The target is a bacterial ASCH domain-containing protein.

Target sequence: MPQFNFKKQFAPAVESGKKRQTIRAKRKDGRNPHVGDTLYLFVGLRTKGCRRLGEAICKEVHQITIDYTGINVDGEWLLTVAKNELARADGFNDYYEMKDFFRKEHGLPFEGLLYKW

Starting antibody Fv, with the heavy chain (HC) and light chain (LC) each numbered sequentially: VH: QVQLQESGPGLVKPSETLSLTCTVSGGSISNKDLYWGWIRQPPGKGLEWIGSINHSGSTKYNPSLKSRVTISVDTSKNQFSLKMNSMTAADTAVYYCARALNYPRSYLSKGKTLIFLYWGQGTLVTVSS VL: QSALTQPPSVSGAPGQRVAISCTGSSAYIGAGNSVHWYQQLPRTAPKLLIYGNKNRRSGVPDRFSGSQSGTSASLVITGLQPEDEADYFCQSTDSSGRYAVFGTGTKVTVL

Predicted starting complex, target first:
């Protein structure tokens, strides 16, 4: 049962439906969500403050790399407009805010999966 | 654990109307991103898409069948239905309901396609006097 | 008239490679549309095997692969196994993504 935990800063946008994507590292056990799966969305997962934000059908799964030069999705480097659109869809003001977040949280280059619902 | 189950009569007389219902469990038919389809398969033959409907009642039908097919949705019962008028022996088939999803060809592509991820077990409908 | 044509049958010995073609008009293959493949074992409902030309559904072995070029798509089974004996259908939609069509179907026989 695929569960995604969100930081508190993203929870309102996820719950309202303004944020309908997330970027995650691949699971070490290889059991990543697939297209068609029901995704269960939480804040505070596995804590006393756990709250369910909603559920959605996984519509898309893409390979994504974020590095110092840009964003690659499924082998294609995004142009400036697309980078900023992806970043805003993910809950950031622009690409530079998203890049800085991933650099601090994971280091760059970051490789993972982009899920859309 | 979405499950789809077809129900309806297994025998229909020539010229009469087939009426089938698909009951959905483990998921909501009201989801705006999903499509609900009917597909049939005559014995020993291939698959034929009949049509699909979304949560709002928007339908598309196989052009070869559309003059006699109606698909409807009942969100309160979590069901969708097929009616097919003027049945003949050529309409004898296993009828499947299915849940479909639009999928893009690539991340930036505007091209869309339907994929049928979950299928009912199918119900045989025989058209005979 | 089916918009997607497949060979009626193909066969191979265990361990061999078989390929199934799916050909159609540009309205259904090529114009931004993807081809999907379904496996139908005897007396069962079809099951999605490959979607978006080349993506394997969860649990589908690596010996199944799909590709698309021009107005043709192909499903390839390498290392053919007895359990691969089934009917295989390609499926596409038009450019709107709302009008689905299935191919004529191919019976795979394992010798």

All structures and effects described here come from computation, and none has been measured experimentally.

The first step changes HC proline 104 to lysine in CDR-H3, where the proline rests against target Glu60. Predicted affinity is essentially unchanged, and the starting design remains the template. The lysine keeps the contact and adds a salt bridge to Glu60, while another forms between HC Asp33 and target Arg20. The cost of desolvating these charges may cancel the benefit of pairing them.

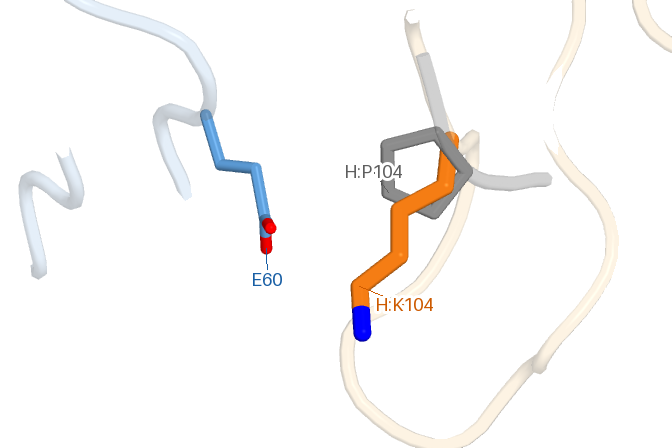
HC proline 104 to lysine beside target Glu60, with the old side chain gray, the new one orange and target residues blue. Only one of the repeated predictions is pictured each time, with dashes for its possible hydrogen bonds; the discussion ignores those that don't recur across predictions.

Next comes HC tyrosine 107 to phenylalanine. This CDR-H3 tyrosine lies against a largely hydrophobic patch formed by target His62, Val73, Leu78, Leu86 and Leu114. The substitution leaves predicted affinity about the same and is not adopted. Phenylalanine touches the same residues, suggesting that the ring matters more than the hydroxyl in this template.

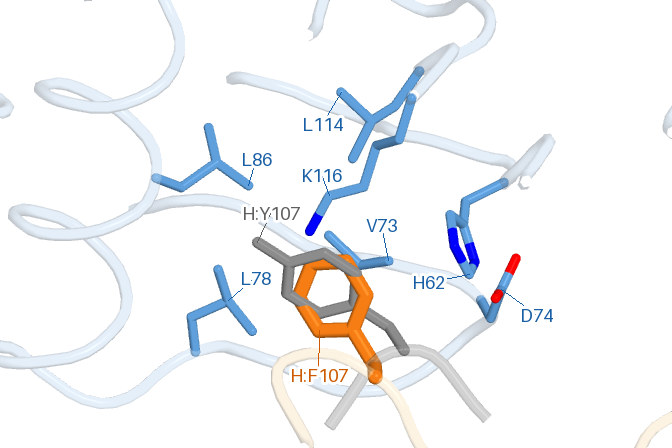
HC tyrosine 107 to phenylalanine among target His62, Val73, Leu78, Leu86 and Leu114.

The third step combines HC asparagine 31 to isoleucine with HC lysine 32 to glutamine in CDR-H1. The asparagine grazes target Ile57, and the lysine sits near the like charge of target Arg20. Predicted affinity holds level, so the template stays. HC Ile31 packs against target Ile57, and HC Gln32 makes no lasting contact. Adding a hydrophobic contact and removing a possible repulsion both seem chemically favorable, yet together they bring no evident gain.

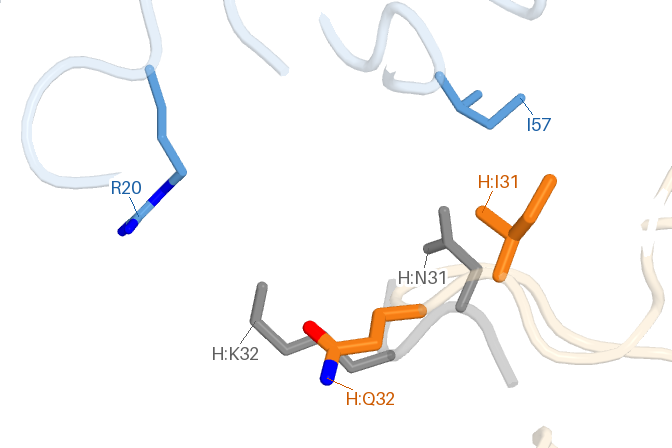
HC asparagine 31 to isoleucine and HC lysine 32 to glutamine, with target Arg20 and Ile57.

In the same loop, HC leucine 34 to threonine replaces a side chain that leans on target Ile57. Predicted affinity decreases sharply, and the leucine is retained. The variant cannot be placed reliably on the target, so its contacts are unknown. A shorter, more polar residue may fail to cover Ile57 or to support the loop.

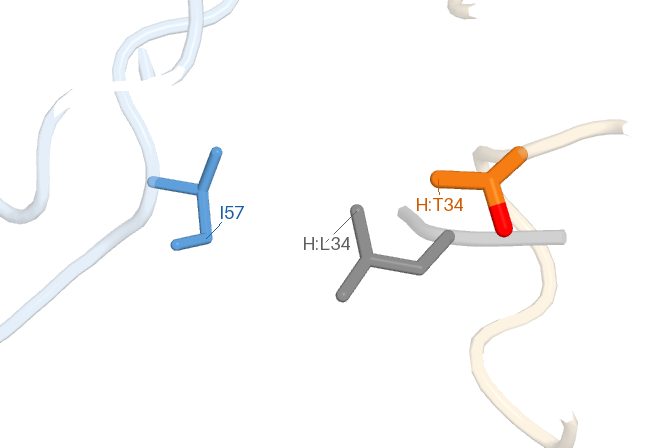
HC leucine 34 to threonine near target Ile57.

The fifth step pairs HC isoleucine 115 to leucine, in CDR-H3, with LC tyrosine 51 to arginine, in the framework. The isoleucine only brushes target Val35, whereas the tyrosine packs against it. Predicted affinity increases, and the variant becomes the template. Each new residue meets Val35 much as its predecessor did. Elsewhere, HC Leu101 moves from target Lys59 to Val35, and HC Tyr107 exchanges target Leu78 for Lys116. CDR-H3 may be better seated, although this step alone cannot assign the gain to either substitution.

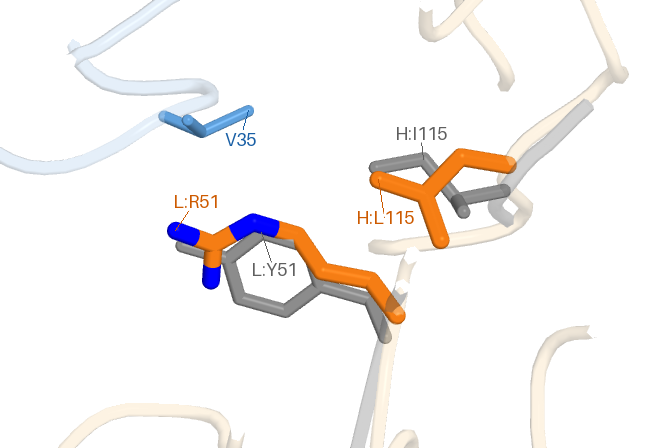
LC tyrosine 51 to arginine and HC isoleucine 115 to leucine around target Val35.

HC leucine 108 to phenylalanine follows, at a CDR-H3 position that contacts target Leu78. The result is an increase in predicted affinity, and the phenylalanine joins the template. Its ring keeps Leu78 and also reaches target Ala82, on a helix. HC Tyr107 gains packing with target Gln21 and a backbone hydrogen bond with target Lys116, while HC Tyr103 meets target Glu60. The larger side chain probably covers more nonpolar surface and steadies its neighbors.

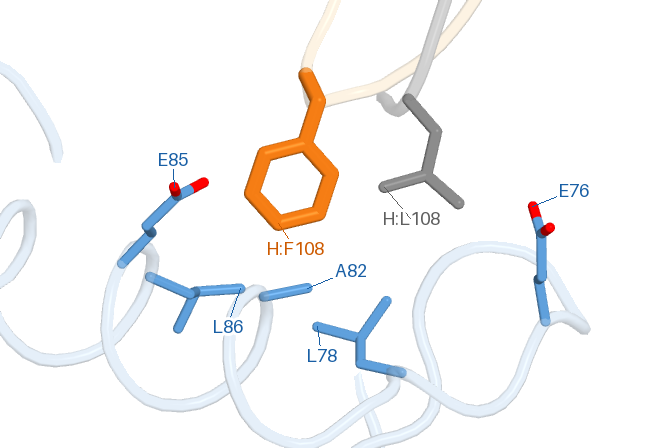
HC leucine 108 to phenylalanine, with target Glu76, Leu78, Ala82, Glu85 and Leu86.

The seventh step, LC arginine 51 to tyrosine, restores the original residue where arginine lies against target Val35. Predicted affinity decreases steeply, so the arginine stays. Tyrosine still touches Val35, but HC Tyr107 loses its packing with target Gln21 and its backbone hydrogen bond with target Lys116. Because HC Leu115 is still present, this reversal points to the arginine as the likely source of the gain in the fifth step. It appears to help position the wider interface.

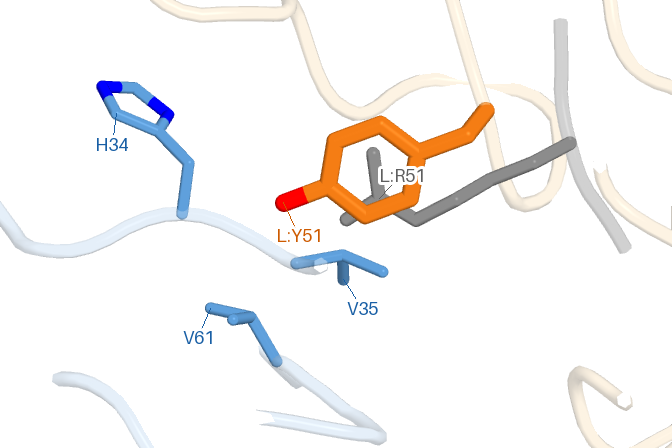
LC arginine 51 to tyrosine, with target His34, Val35 and Val61.

The eighth step joins HC proline 104 to lysine with LC arginine 51 to tyrosine, at positions touching target Glu60 and Val35 respectively. Predicted affinity decreases, and neither is kept. The lysine forms its salt bridge and the tyrosine contacts Val35, but hydrogen bonds are lost from HC Arg99 to the backbone of target Gly36 and from HC Tyr107 to target Gln21. The decrease is smaller than with the tyrosine alone, so the lysine may compensate in part.

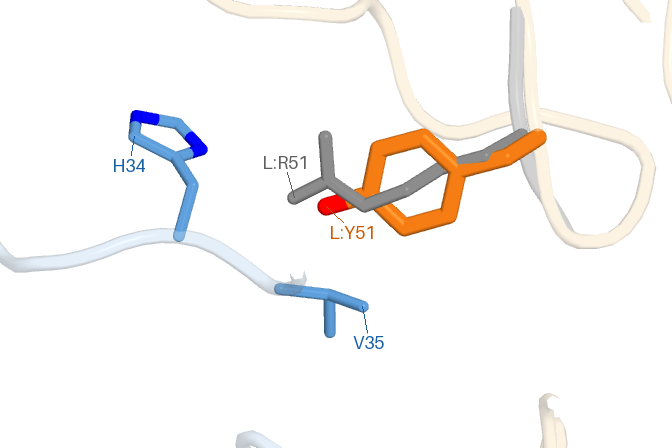
LC arginine 51 to tyrosine near target His34 and Val35, with the old binder laid onto the new pose.

LC arginine 98 to lysine alters a CDR-L3 residue that has no persistent contact with the target. No appreciable change in predicted affinity follows, and the template stands. The lysine also stays clear of the target, although HC Tyr103 loses contact with target Glu60. A charge-preserving exchange outside the interface would be expected to matter little.

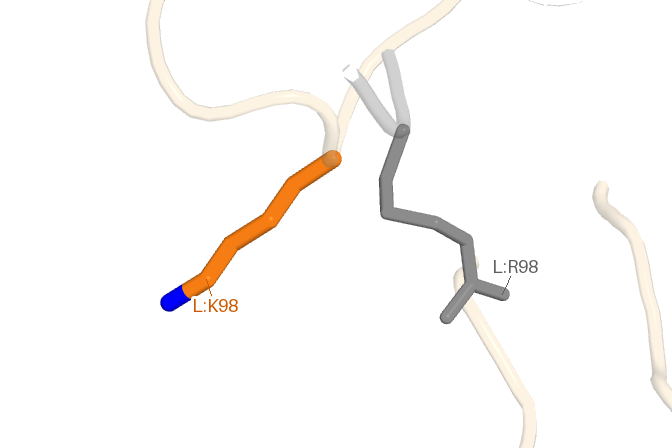
LC arginine 98 to lysine, with no target residue near enough to be drawn.

The tenth step makes two substitutions, HC phenylalanine 108 to histidine and LC arginine 51 to lysine. The phenylalanine spans target Leu78 and Ala82, and the arginine contacts target Val35. A large decrease in predicted affinity rules the pair out. Histidine keeps Leu78 but not Ala82, lysine keeps Val35, and HC Tyr107 lets go of target Gln21. The smaller, polar ring may suit its nonpolar site poorly, and lysine may be unable to reproduce the hydrogen bonding of arginine, but the two effects cannot be separated.

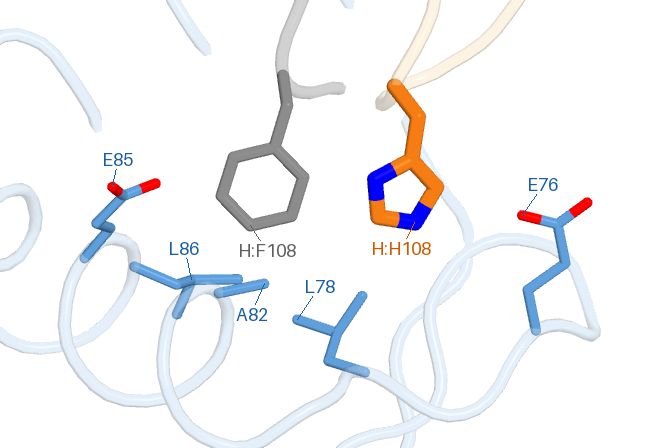
HC phenylalanine 108 to histidine, with target Glu76, Leu78, Ala82, Glu85 and Leu86.

Within CDR-H3, HC leucine 101 to phenylalanine is then combined with HC serine 106 to glutamate. The leucine packs against target Val35, and the serine lies just within reach of target His62. Predicted affinity decreases greatly, and both are discarded. No dependable binding arrangement emerges. Crowding by the ring or a poorly placed negative charge could be responsible, but there are no trustworthy contacts to test either idea.

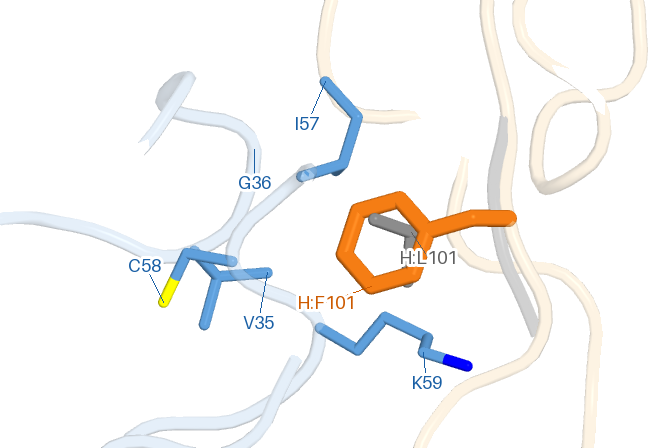
HC leucine 101 to phenylalanine near target Val35, Gly36, Ile57 and Lys59, with the variant laid onto the earlier design's pose.

The twelfth step couples HC proline 104 to lysine with HC leucine 117 to asparagine, also in CDR-H3. The proline contacts target Glu60, while the leucine skims target Val35 and Gly36. Predicted affinity decreases, leaving the template as it was. The salt bridge to Glu60 forms again, but the antibody shifts on the target, and neither HC Asn117 nor HC Leu101 touches Val35. Since the lysine alone made little difference, suspicion falls on the loss of hydrophobic cover at HC 117, though that comparison involves an earlier template.

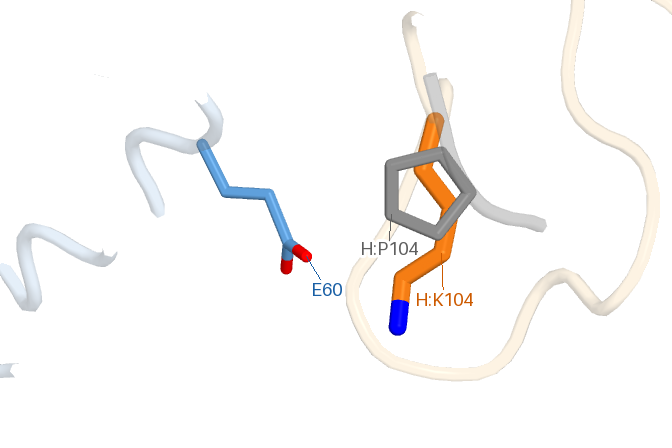
HC proline 104 to lysine beside target Glu60.

In the thirteenth step, LC arginine 51 to tyrosine accompanies LC asparagine 55 to aspartate. The arginine rests on target Val35, and the CDR-L2 asparagine lightly touches target Asp74. The pair produces a marked decrease in predicted affinity and is set aside. Tyrosine keeps Val35, but the aspartate makes no stable contact, and the hydrogen bond between HC Tyr107 and target Gln21 disappears. Repulsion from Asp74 is plausible, yet removing the arginine could account for the loss by itself.

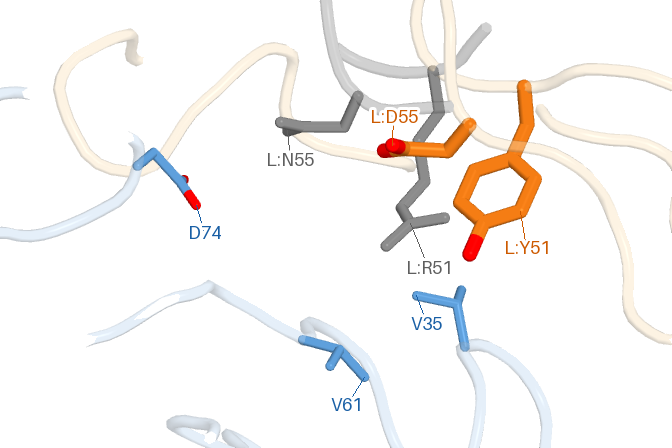
LC arginine 51 to tyrosine and LC asparagine 55 to aspartate, with target Val35, Val61 and Asp74.

The following step introduces HC arginine 99 to glutamine in CDR-H3 and LC serine 58 to leucine in CDR-L2. The arginine hydrogen bonds to the backbone of target Gly36, and the serine to target His34. Predicted affinity stays about level, and the template is retained. Glutamine makes only marginal contact with Gly36, while leucine packs against target Asn32 and Leu113. HC Tyr118 gains a hydrogen bond to target Asp37, and LC Lys54 a salt bridge to target Glu76. The new interactions may simply balance the lost ones.

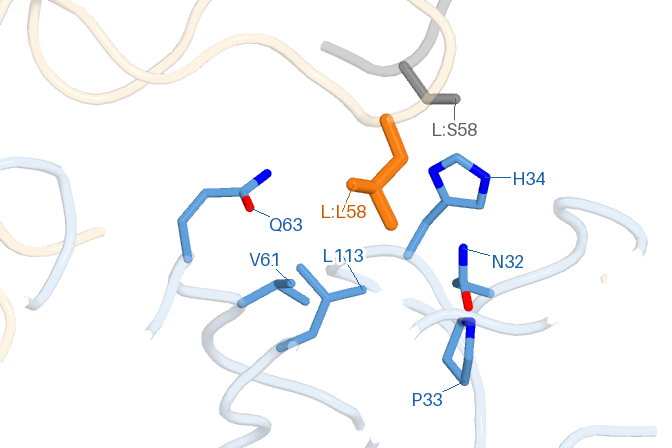
LC serine 58 to leucine, with target Asn32, His34 and Leu113.

The fifteenth step is HC tyrosine 118 to glutamate, at the end of CDR-H3, where the ring sits loosely beside target Val35, Gly36 and Asp37. Predicted affinity increases, and the glutamate is carried forward. It has no consistent target contact of its own, but new packing appears between HC Arg99 and target Gly36, HC Leu117 and target Val35, and LC Lys54 and target Asp74. The benefit is probably indirect, perhaps because removing the ring lets nearby residues settle closer.

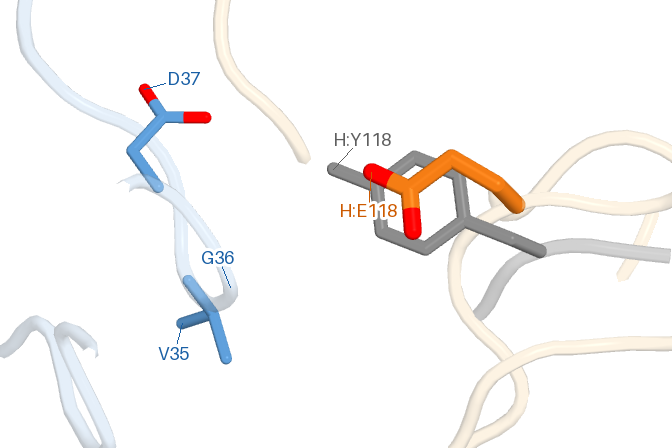
HC tyrosine 118 to glutamate near target Val35, Gly36 and Asp37.

This variant is the best design overall, with a confidently modelled interface and a predicted affinity far above that of the starting antibody. It carries HC leucine 108 to phenylalanine, HC isoleucine 115 to leucine, HC tyrosine 118 to glutamate and LC tyrosine 51 to arginine.

Its sequence is: VH: QVQLQESGPGLVKPSETLSLTCTVSGGSISNKDLYWGWIRQPPGKGLEWIGSINHSGSTKYNPSLKSRVTISVDTSKNQFSLKMNSMTAADTAVYYCARALNYPRSYFSKGKTLLFLEWGQGTLVTVSS VL: QSALTQPPSVSGAPGQRVAISCTGSSAYIGAGNSVHWYQQLPRTAPKLLIRGNKNRRSGVPDRFSGSQSGTSASLVITGLQPEDEADYFCQSTDSSGRYAVFGTGTKVTVL

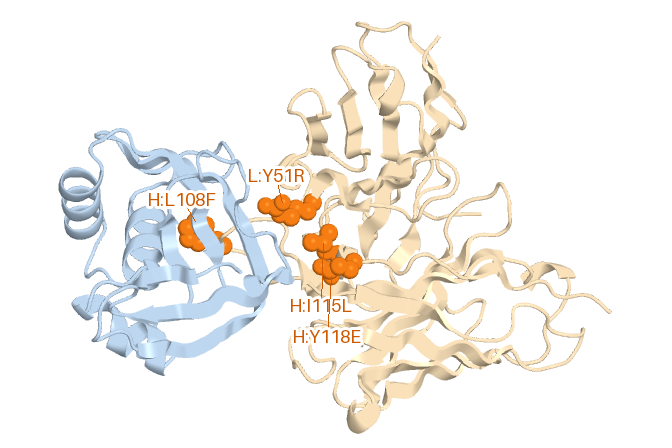
The final complex, with the target pale blue, the binder pale orange and the side chains that differ from the start as orange spheres.

Against this target, the predictions favor aromatic residues at HC 107 and 108, the first lying on target His62, Val73, Leu86 and Leu114, and the second, preferably phenylalanine, covering target Leu78 and Ala82. They favor arginine at LC 51, which in the final model both packs against target Val35 and hydrogen bonds to the backbone of target Val61. HC Leu101, Tyr103 and Leu117 add nonpolar contact with Val35, and HC Leu34 covers target Ile57 near the salt bridge between HC Asp33 and target Lys59. At HC 118, glutamate is preferred to tyrosine.

The clearest substitutions to avoid are threonine at HC 34 and tyrosine at LC 51. Histidine at HC 108, lysine at LC 51, phenylalanine at HC 101, glutamate at HC 106, asparagine at HC 117 and aspartate at LC 55 also warrant caution, although each is tested only as part of a pair. An added salt bridge to target Glu60 brings no predicted gain over any template, and the models instead favor close hydrophobic packing supported by hydrogen bonds to the target backbone.